A mostly nonpolar protein surface poses a problem of fit: oily side chains must cover it closely, while any polar group buried along the way needs a partner to replace the water it loses. The site here, on a DUF5518 domain-containing protein from unclassified Halobacteriales, combines leucine- and valine-rich helices, a glutamate and a proline-rich tail. The binder is a 69-residue minibinder with two helices.

Target sequence: MIDRNAVLVGTVLEIELCVTAGGVSTEFVRDVPWFGAIALTSFGLFGGGVAGGLVGGSRRTQAIHGGLAGTVGGFVFATWLYYTLVANVYLGAFYGLAYAIATVGIPPAFAAQYNALLPIAFGVGAVSLYAVEGAVAGALVPPEWITPPPFYPS

Starting binder, the first working design: NKKKELEEKIDISAAALYYVFLQKMGFALIEKYFKGDITAEEAKKIYEEGRKKLIEILEEEIKKLKEKL

The predicted pose of the binder on its target:
Amino acid sequence: MIDRNAVLVGTVLEIELCVTAGGVSTEFVRDVPWFGAIALTSFGLFGGGVAGGLVGGSRRTQAIHGGLAGTVGGFVFATWLYYTLVANVYLGAFYGLAYAIATVGIPPAFAAQYNALLPIAFGVGAVSLYAVEGAVAGALVPPEWITPPPFYPS
Amino acid sequence: NKKKELEEKIDISAAALYYVFLQKMGFALIEKYFKGDITAEEAKKIYEEGRKKLIEILEEEIKKLKEKL
């Protein structure tokens, strides 16, 4: 059975991390653009780990809940990334991620030719990344790291 | 019944906030540790004291909200 509360809590954490990352000074991120890229691409680990740790049980159950949290938060992340790439609106750490995408090895001629499809492809990749990260973190998180607060319903 | 559902929603919202503030506190302490401002033992102590204080604060807010139901 799916513990919707565990998935929700993990998802909210991922979304808040993305919002916080978008609020970081863009001037700061320009000096260290890869930091923004690494941070944004790792947030699925946090939400998935929390979801998996809160549900507990078998490693498989933890992985499923982590993956679900990663998938849901990944859609929010992917939507923001798509908007960043399509509208050229670079906020905080999203500037660093867009910078990394632009410099990693996509030839300019290829990017120009497929300019409508590439943001969609990166969005699909972003959801997939968060889902995989969430499942992995959910399965691997030691249960003692995610001790629920006393008021969490169990 | 709706009162029980609202009470559960309050509890879940508080749990989400708990983890949000825990991660913020954790990152701040990790930064201070790497700068050399605190030792690992000091960081652990501050984190645990902060975690307990956070629980107290959230429990008080939960109580206030549930009293209004």

All structures and effects described here come from computation, not experiment. Each design makes replacements in the binder and is compared with the working design, the best so far.

## Design 1

Under glutamate 8 to lysine, alanine 16 to serine, tyrosine 19 to valine and isoleucine 62 to valine, predicted affinity moves downward. Binder Tyr19 spans target Val9, Val50, Leu54, Ile146 and Pro149 and hydrogen-bonds to the Thr147 backbone; valine reaches only Leu13 and Pro149. Binder position 8 also loses its hydrogen bond to target Asn5, and Ser16 merely grazes target Val12. Any of these losses may contribute.

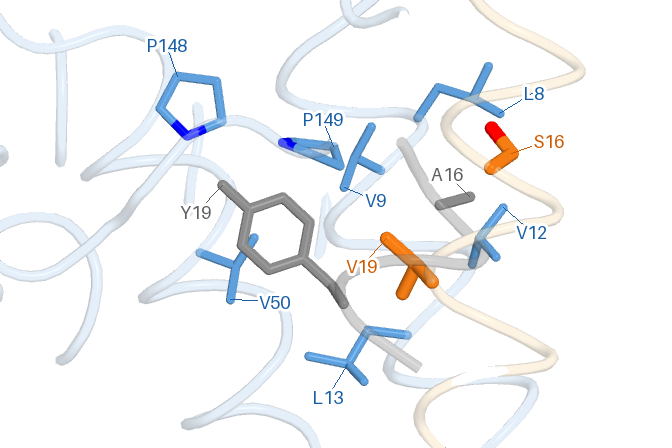
Tyrosine 19 to valine and alanine 16 to serine near target Val9, Val12 and Pro149, with old side chains gray, new ones orange and target residues blue. Dashes in these pictures mark polar contacts in a single prediction; the text follows the consensus of the predictions, so the two can differ.

## Design 2

With glutamate 8 to alanine, alanine 14 to lysine, tyrosine 18 to glutamine and isoleucine 55 to leucine, the predicted interaction suffers badly. No reliable complex emerges. In the working design, binder Ala14, Tyr18 and Ile55 meet target Phe151, Pro149 and Pro150 respectively, so more polar side chains may suit this tail poorly.

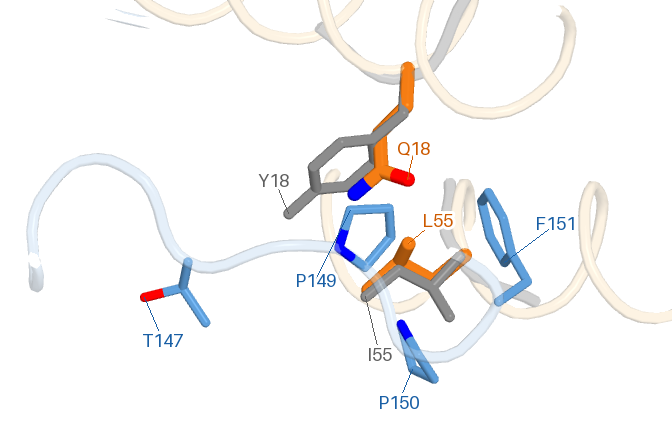
Tyrosine 18 to glutamine and isoleucine 55 to leucine, overlaid on the earlier pose near target Pro149 and Pro150.

## Design 3

Per the model, glutamate 8 to tyrosine with leucine 17 to threonine probably leaves recognition intact. Binder Tyr8 keeps the hydrogen bond to target Asn5 and adds contact with Pro153, but binder Ile12 loses target Tyr152. Binder position 17 makes no lasting contact either way. The starting binder remains the working design.

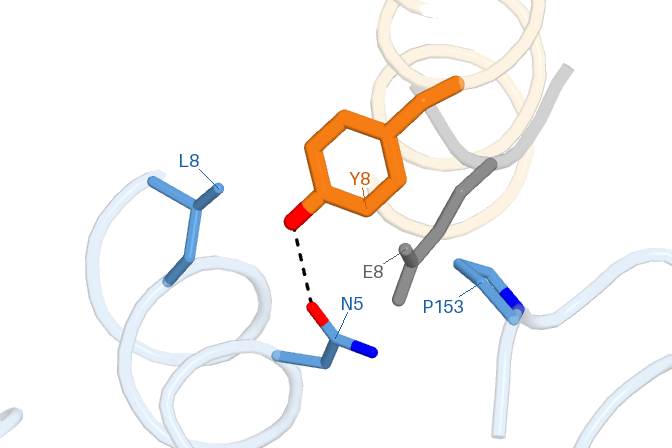
Glutamate 8 to tyrosine beside target Asn5, Leu8 and Pro153.

## Design 4

Computed for glutamate 8 to arginine, phenylalanine 27 to tyrosine, lysine 32 to histidine and glutamate 59 to asparagine: much weaker binding. The model cannot place this variant with confidence. The replacements alter binder residues that touch target Asn5, Phe46 and Phe151, but the cause remains unresolved.

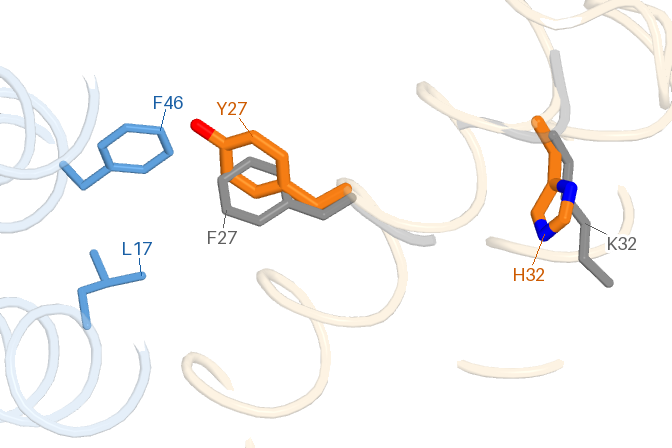
Phenylalanine 27 to tyrosine and lysine 32 to histidine, overlaid on the earlier pose with target Leu17 and Phe46.

## Design 5

Under alanine 16 to glycine and isoleucine 55 to phenylalanine, predicted affinity drops sharply. The binding arrangement becomes uncertain. Glycine removes the methyl group resting on target Val12 and tends to destabilize helices, while phenylalanine may crowd target Pro150.

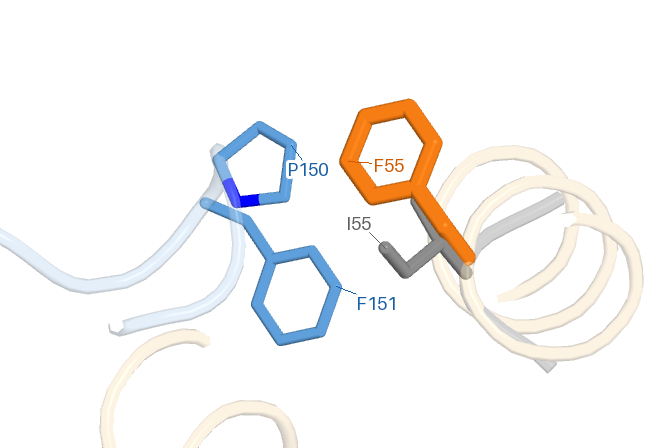
Isoleucine 55 to phenylalanine, overlaid on the earlier pose near target Pro150 and Phe151.

## Design 6

With tyrosine 18 to serine and leucine 58 to methionine, the modelled interaction suffers. Binder Met58 still meets target Phe151, but Ser18 touches target Pro150 instead of Pro149, and binder Tyr19 loses target Leu54 and Ile146. The ring at binder position 18 may help seat its neighbor.

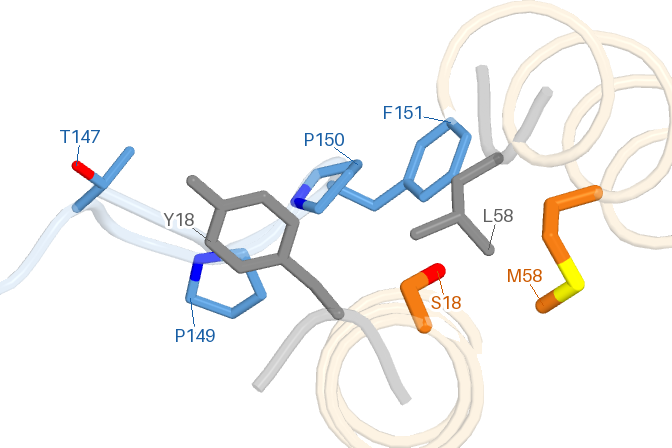
Tyrosine 18 to serine and leucine 58 to methionine near target Pro149, Pro150 and Phe151.

## Design 7

Per the model, valine 20 to histidine with leucine 58 to tryptophan probably impairs recognition severely. No dependable pose is found. Histidine brings a polar ring to where valine meets target Leu13 and Glu16, and tryptophan may be too large for leucine's place against target Phe151.

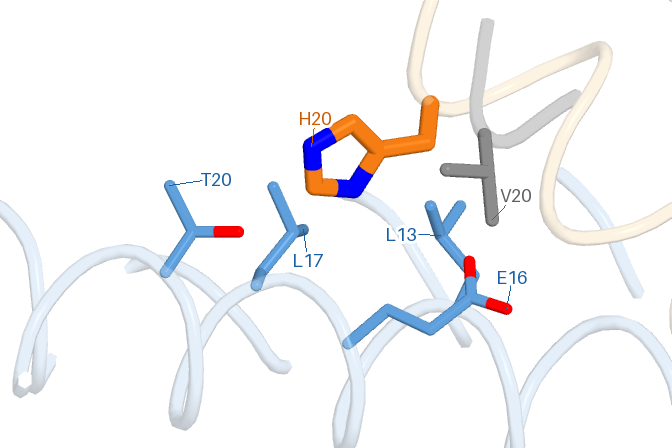
Valine 20 to histidine near target Leu13, Glu16, Leu17 and Thr20.

## Design 8

Computed for phenylalanine 27 to threonine and glutamate 59 to asparagine: weaker binding. Binder Thr27 no longer reaches target Phe46, and Asn59 only brushes target Phe151. Both side chains are shorter than before, which plausibly leaves these rings less covered.

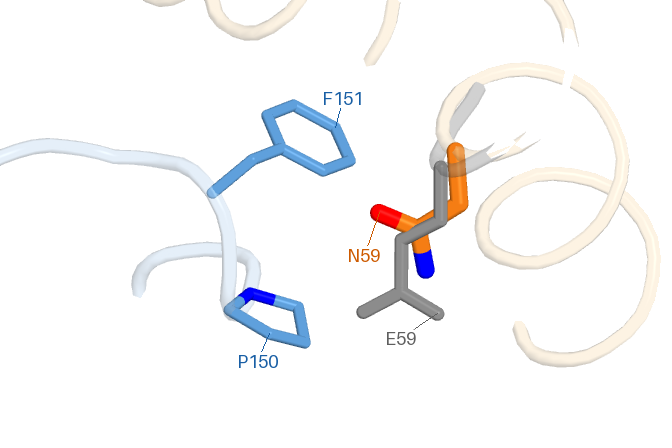
Glutamate 59 to asparagine near target Pro150 and Phe151.

## Design 9

Under isoleucine 12 to leucine, alanine 15 to methionine, alanine 16 to methionine and glutamate 59 to serine, predicted affinity falls steeply. The complex has no convincing geometry. The two binder alanines lie against target Tyr152 and Val12, where long methionines may hold the helix away from the surface.

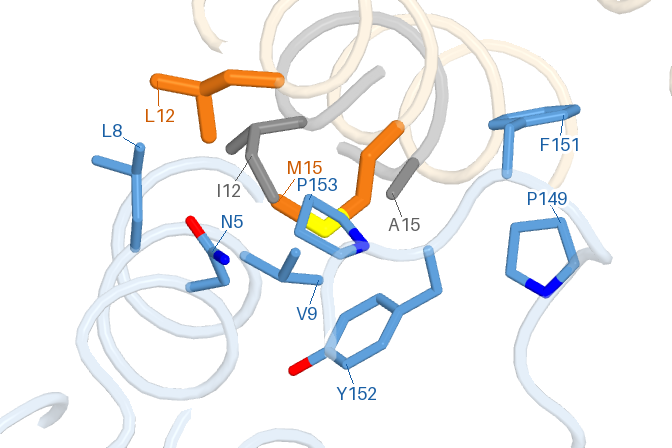
Alanine 15 to methionine and isoleucine 12 to leucine near target Leu8, Val9 and Tyr152.

## Design 10

With isoleucine 12 to leucine, tyrosine 19 to phenylalanine, glutamine 23 to arginine and glutamate 59 to glycine, the predicted interaction suffers greatly. The binder's placement is unreliable. Binder Phe19 lacks the hydroxyl for bonding to the target Thr147 backbone, and Arg23 brings charge toward target Leu13 and Leu17, though neither effect is isolated.

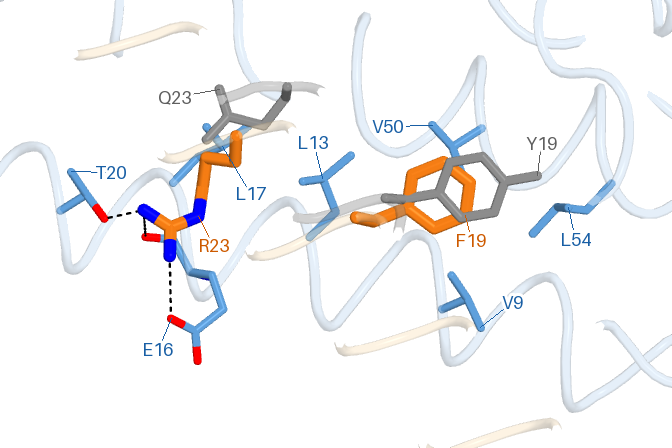
Tyrosine 19 to phenylalanine and glutamine 23 to arginine near target Leu13, Leu17, Val50 and Leu54.

## Design 11

Per the model, alanine 14 to lysine with glutamate 59 to methionine probably impairs recognition severely. No trustworthy complex forms. Both original residues touch target Phe151. Binder Lys14 also appears in design 2, suggesting without proving that a long, charged side chain fits poorly here.

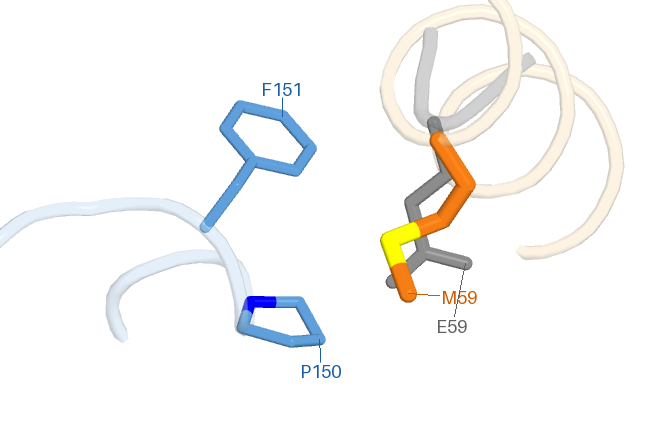
Glutamate 59 to methionine, overlaid on the earlier pose near target Pro150 and Phe151.

## Design 12

Computed for leucine 17 to threonine, valine 20 to phenylalanine, glutamine 23 to phenylalanine and lysine 68 to alanine: tighter binding. Binder Phe20 keeps valine's contact with target Leu13 and extends to Leu17 and Thr20. Binder Phe23 trades target Leu17 for Phe46 and Val50 while also touching Leu13. The rings plausibly cover this oily patch more fully.

Binder Thr17 now hydrogen-bonds to target Glu16, a bond absent in design 3, while binder Ala68 stays clear of the target. All four replacements enter the working design.

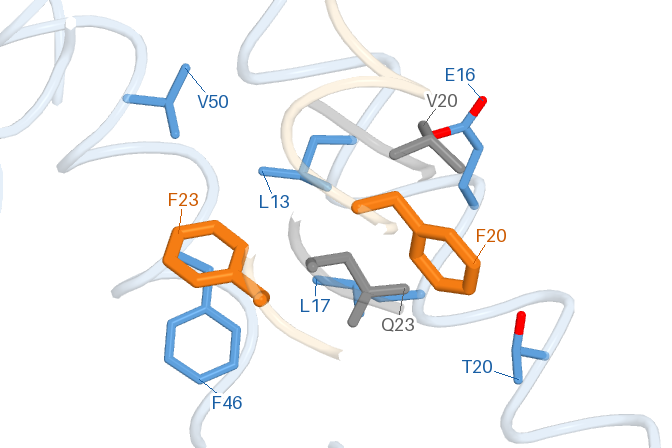
Valine 20 to phenylalanine and glutamine 23 to phenylalanine against target Leu13, Leu17, Phe46 and Val50.

## Design 13

Under serine 13 to lysine and alanine 15 to threonine, predicted affinity moves upward. Binder Ser13 only skims target Val12 and Glu16, whereas lysine has the length and charge to form a salt bridge with Glu16. Binder Thr15 keeps alanine's contact with target Val9 and adds Pro149 and Tyr152, apparently filling a small gap. Either may drive the gain, and both join the working design.

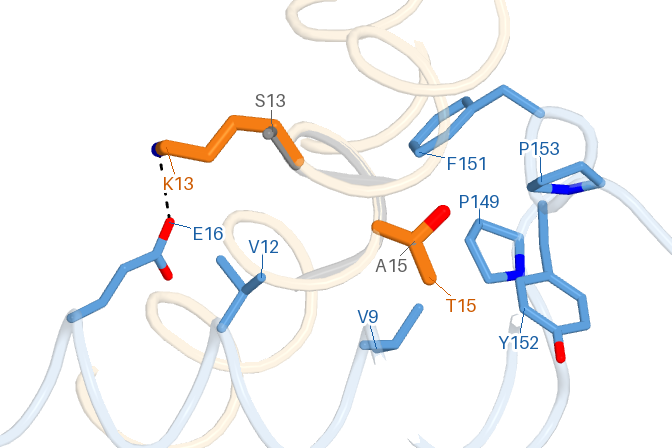
Alanine 15 to threonine and serine 13 to lysine near target Val9, Glu16, Pro149 and Tyr152.

## Design 14

With leucine 6 to methionine, aspartate 11 to asparagine, threonine 15 to serine and tyrosine 47 to phenylalanine, the predicted interaction is essentially unaffected. Binder Ser15 loses target Pro149 and Tyr152, while Asn11 gains a hydrogen bond to the target Phe151 backbone, perhaps compensating. Binder positions 6 and 47 make no stable target contact. None is adopted.

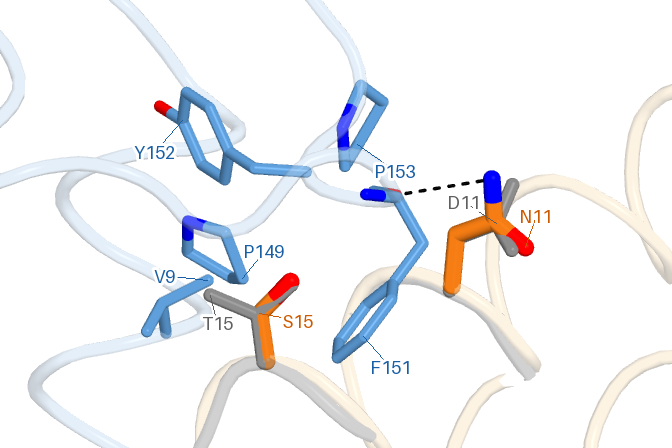
Threonine 15 to serine and aspartate 11 to asparagine near target Val9, Phe151 and Pro153.

## Design 15

Per the model, combining aspartate 11 to threonine, tyrosine 18 to phenylalanine, glutamate 59 to glutamine and isoleucine 62 to phenylalanine probably impairs recognition. Binder positions 18 and 62 both lose target Phe151, while Thr11 and Gln59 keep their predecessors' partners. A new hydrogen bond from binder Arg51 to the target Thr147 backbone apparently does not make up the loss.

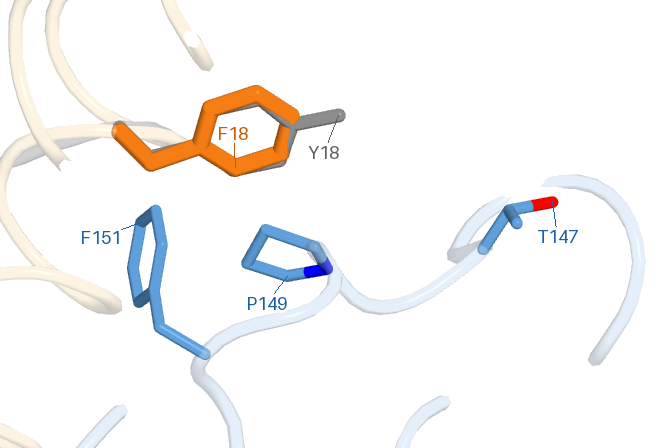
Tyrosine 18 to phenylalanine near target Thr147, Pro149 and Phe151.

## Design 16

Computed for isoleucine 12 to threonine and alanine 14 to methionine: weaker binding. Binder Thr12 hydrogen-bonds to target Asn5 and retains Leu8, but gives up Val9 and Pro153. Binder Met14 touches target Phe151 as alanine does, yet binder Tyr18 loses that ring. The lost packing seems to outweigh the new bond.

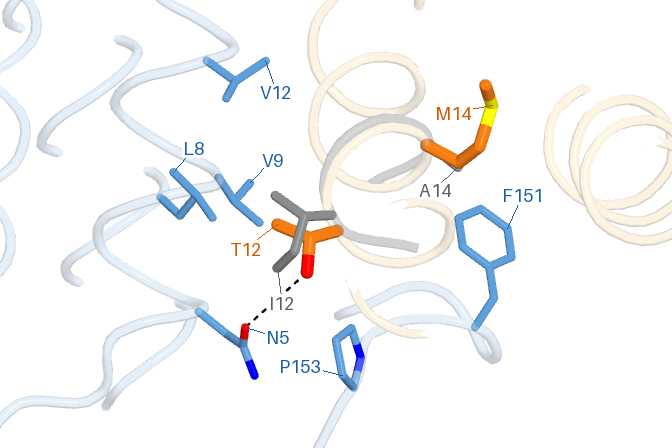
Isoleucine 12 to threonine and alanine 14 to methionine near target Asn5, Leu8, Val9 and Phe151.

## Design 17

Under threonine 15 to glutamine and tyrosine 19 to glutamate, predicted affinity drops sharply. The model finds no secure pose. Binder Glu19 would put a charge among target Val9, Val50 and Leu54, and Gln15 may be too long for the space beside target Pro149.

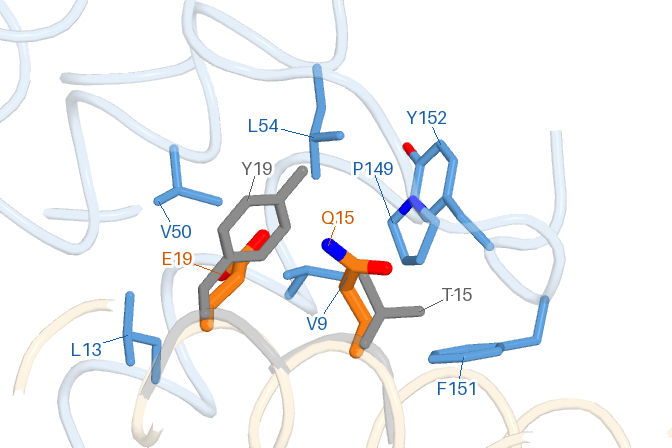
Tyrosine 19 to glutamate and threonine 15 to glutamine, overlaid on the earlier pose near target Val9, Val50 and Pro149.

## Design 18

With glutamate 8 to alanine and aspartate 11 to glutamate, the modelled interaction is about the same. Binder Glu8 has no persistent contact in the current working design, so there is little to lose. Binder Ala8 grazes target Pro153, and Glu11 rests on it as aspartate does. Neither is kept.

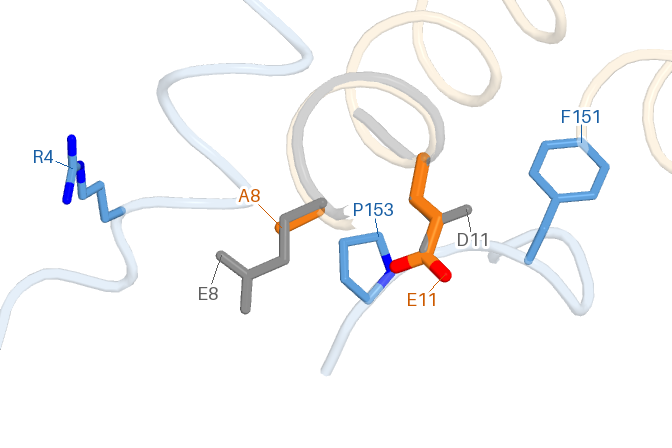
Aspartate 11 to glutamate and glutamate 8 to alanine near target Arg4, Phe151 and Pro153.

## Design 19

Per the model, asparagine 1 to serine with glutamate 8 to tyrosine probably enhances recognition. Unlike the disengaged glutamate, binder Tyr8 hydrogen-bonds to target Asn5 and lies against Asn5, Leu8 and Pro153. Binder position 1 has no regular contact before or after, making tyrosine the likelier contributor. In design 3, with no net gain, it replaces a glutamate already bonded to target Asn5, so its value seems to depend on context. Both replacements are kept.

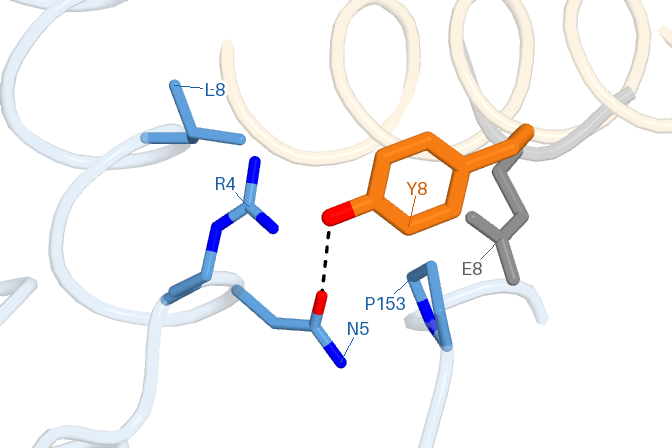
Glutamate 8 to tyrosine near target Arg4, Asn5, Leu8 and Pro153.

## What this target wants

Design 19 is the best overall. It carries the replacements from designs 12, 13 and 19, has a confidently modelled interface and is predicted to bind far better than the starting binder.

Final sequence: SKKKELEYKIDIKATATYYFFLFKMGFALIEKYFKGDITAEEAKKIYEEGRKKLIEILEEEIKKLKEAL

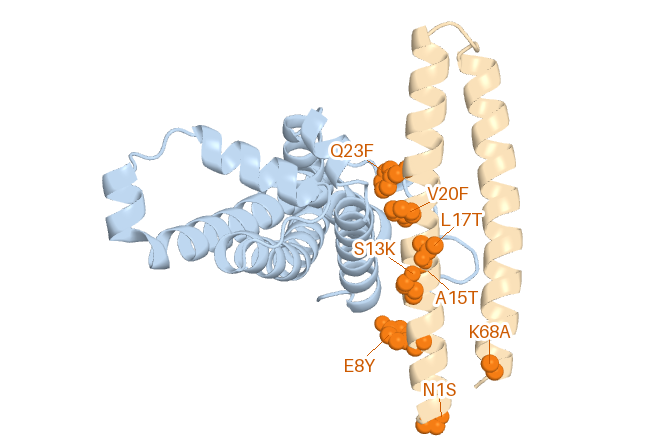
The final complex, with the target pale blue, the binder pale orange and side chains that differ from the start as orange spheres.

The predictions favor a first helix rich in rings: binder Tyr19 bridging the target's helices and tail, Phe20, Phe23 and Phe27 covering the patch around target Leu13 and Phe46, and Tyr8 and Ile12 against target Asn5, Leu8 and Pro153. Between these, they favor compact residues at binder positions 14 to 16. Binder Tyr18, Ile55, Leu58, Glu59 and Ile62 cradle target Pro149 to Phe151 and are best retained.

Favored polar groups have specific partners, as binder Lys13 and Thr17 do in target Glu16, while binder position 11 tolerates some variation. Because the replacements come in groups, the warnings are tentative: avoid charge facing the oily patches, long side chains at binder positions 14 to 16, smaller ones at 12, 18, 19 and 27, and bulky rings at 55, 58 and 62.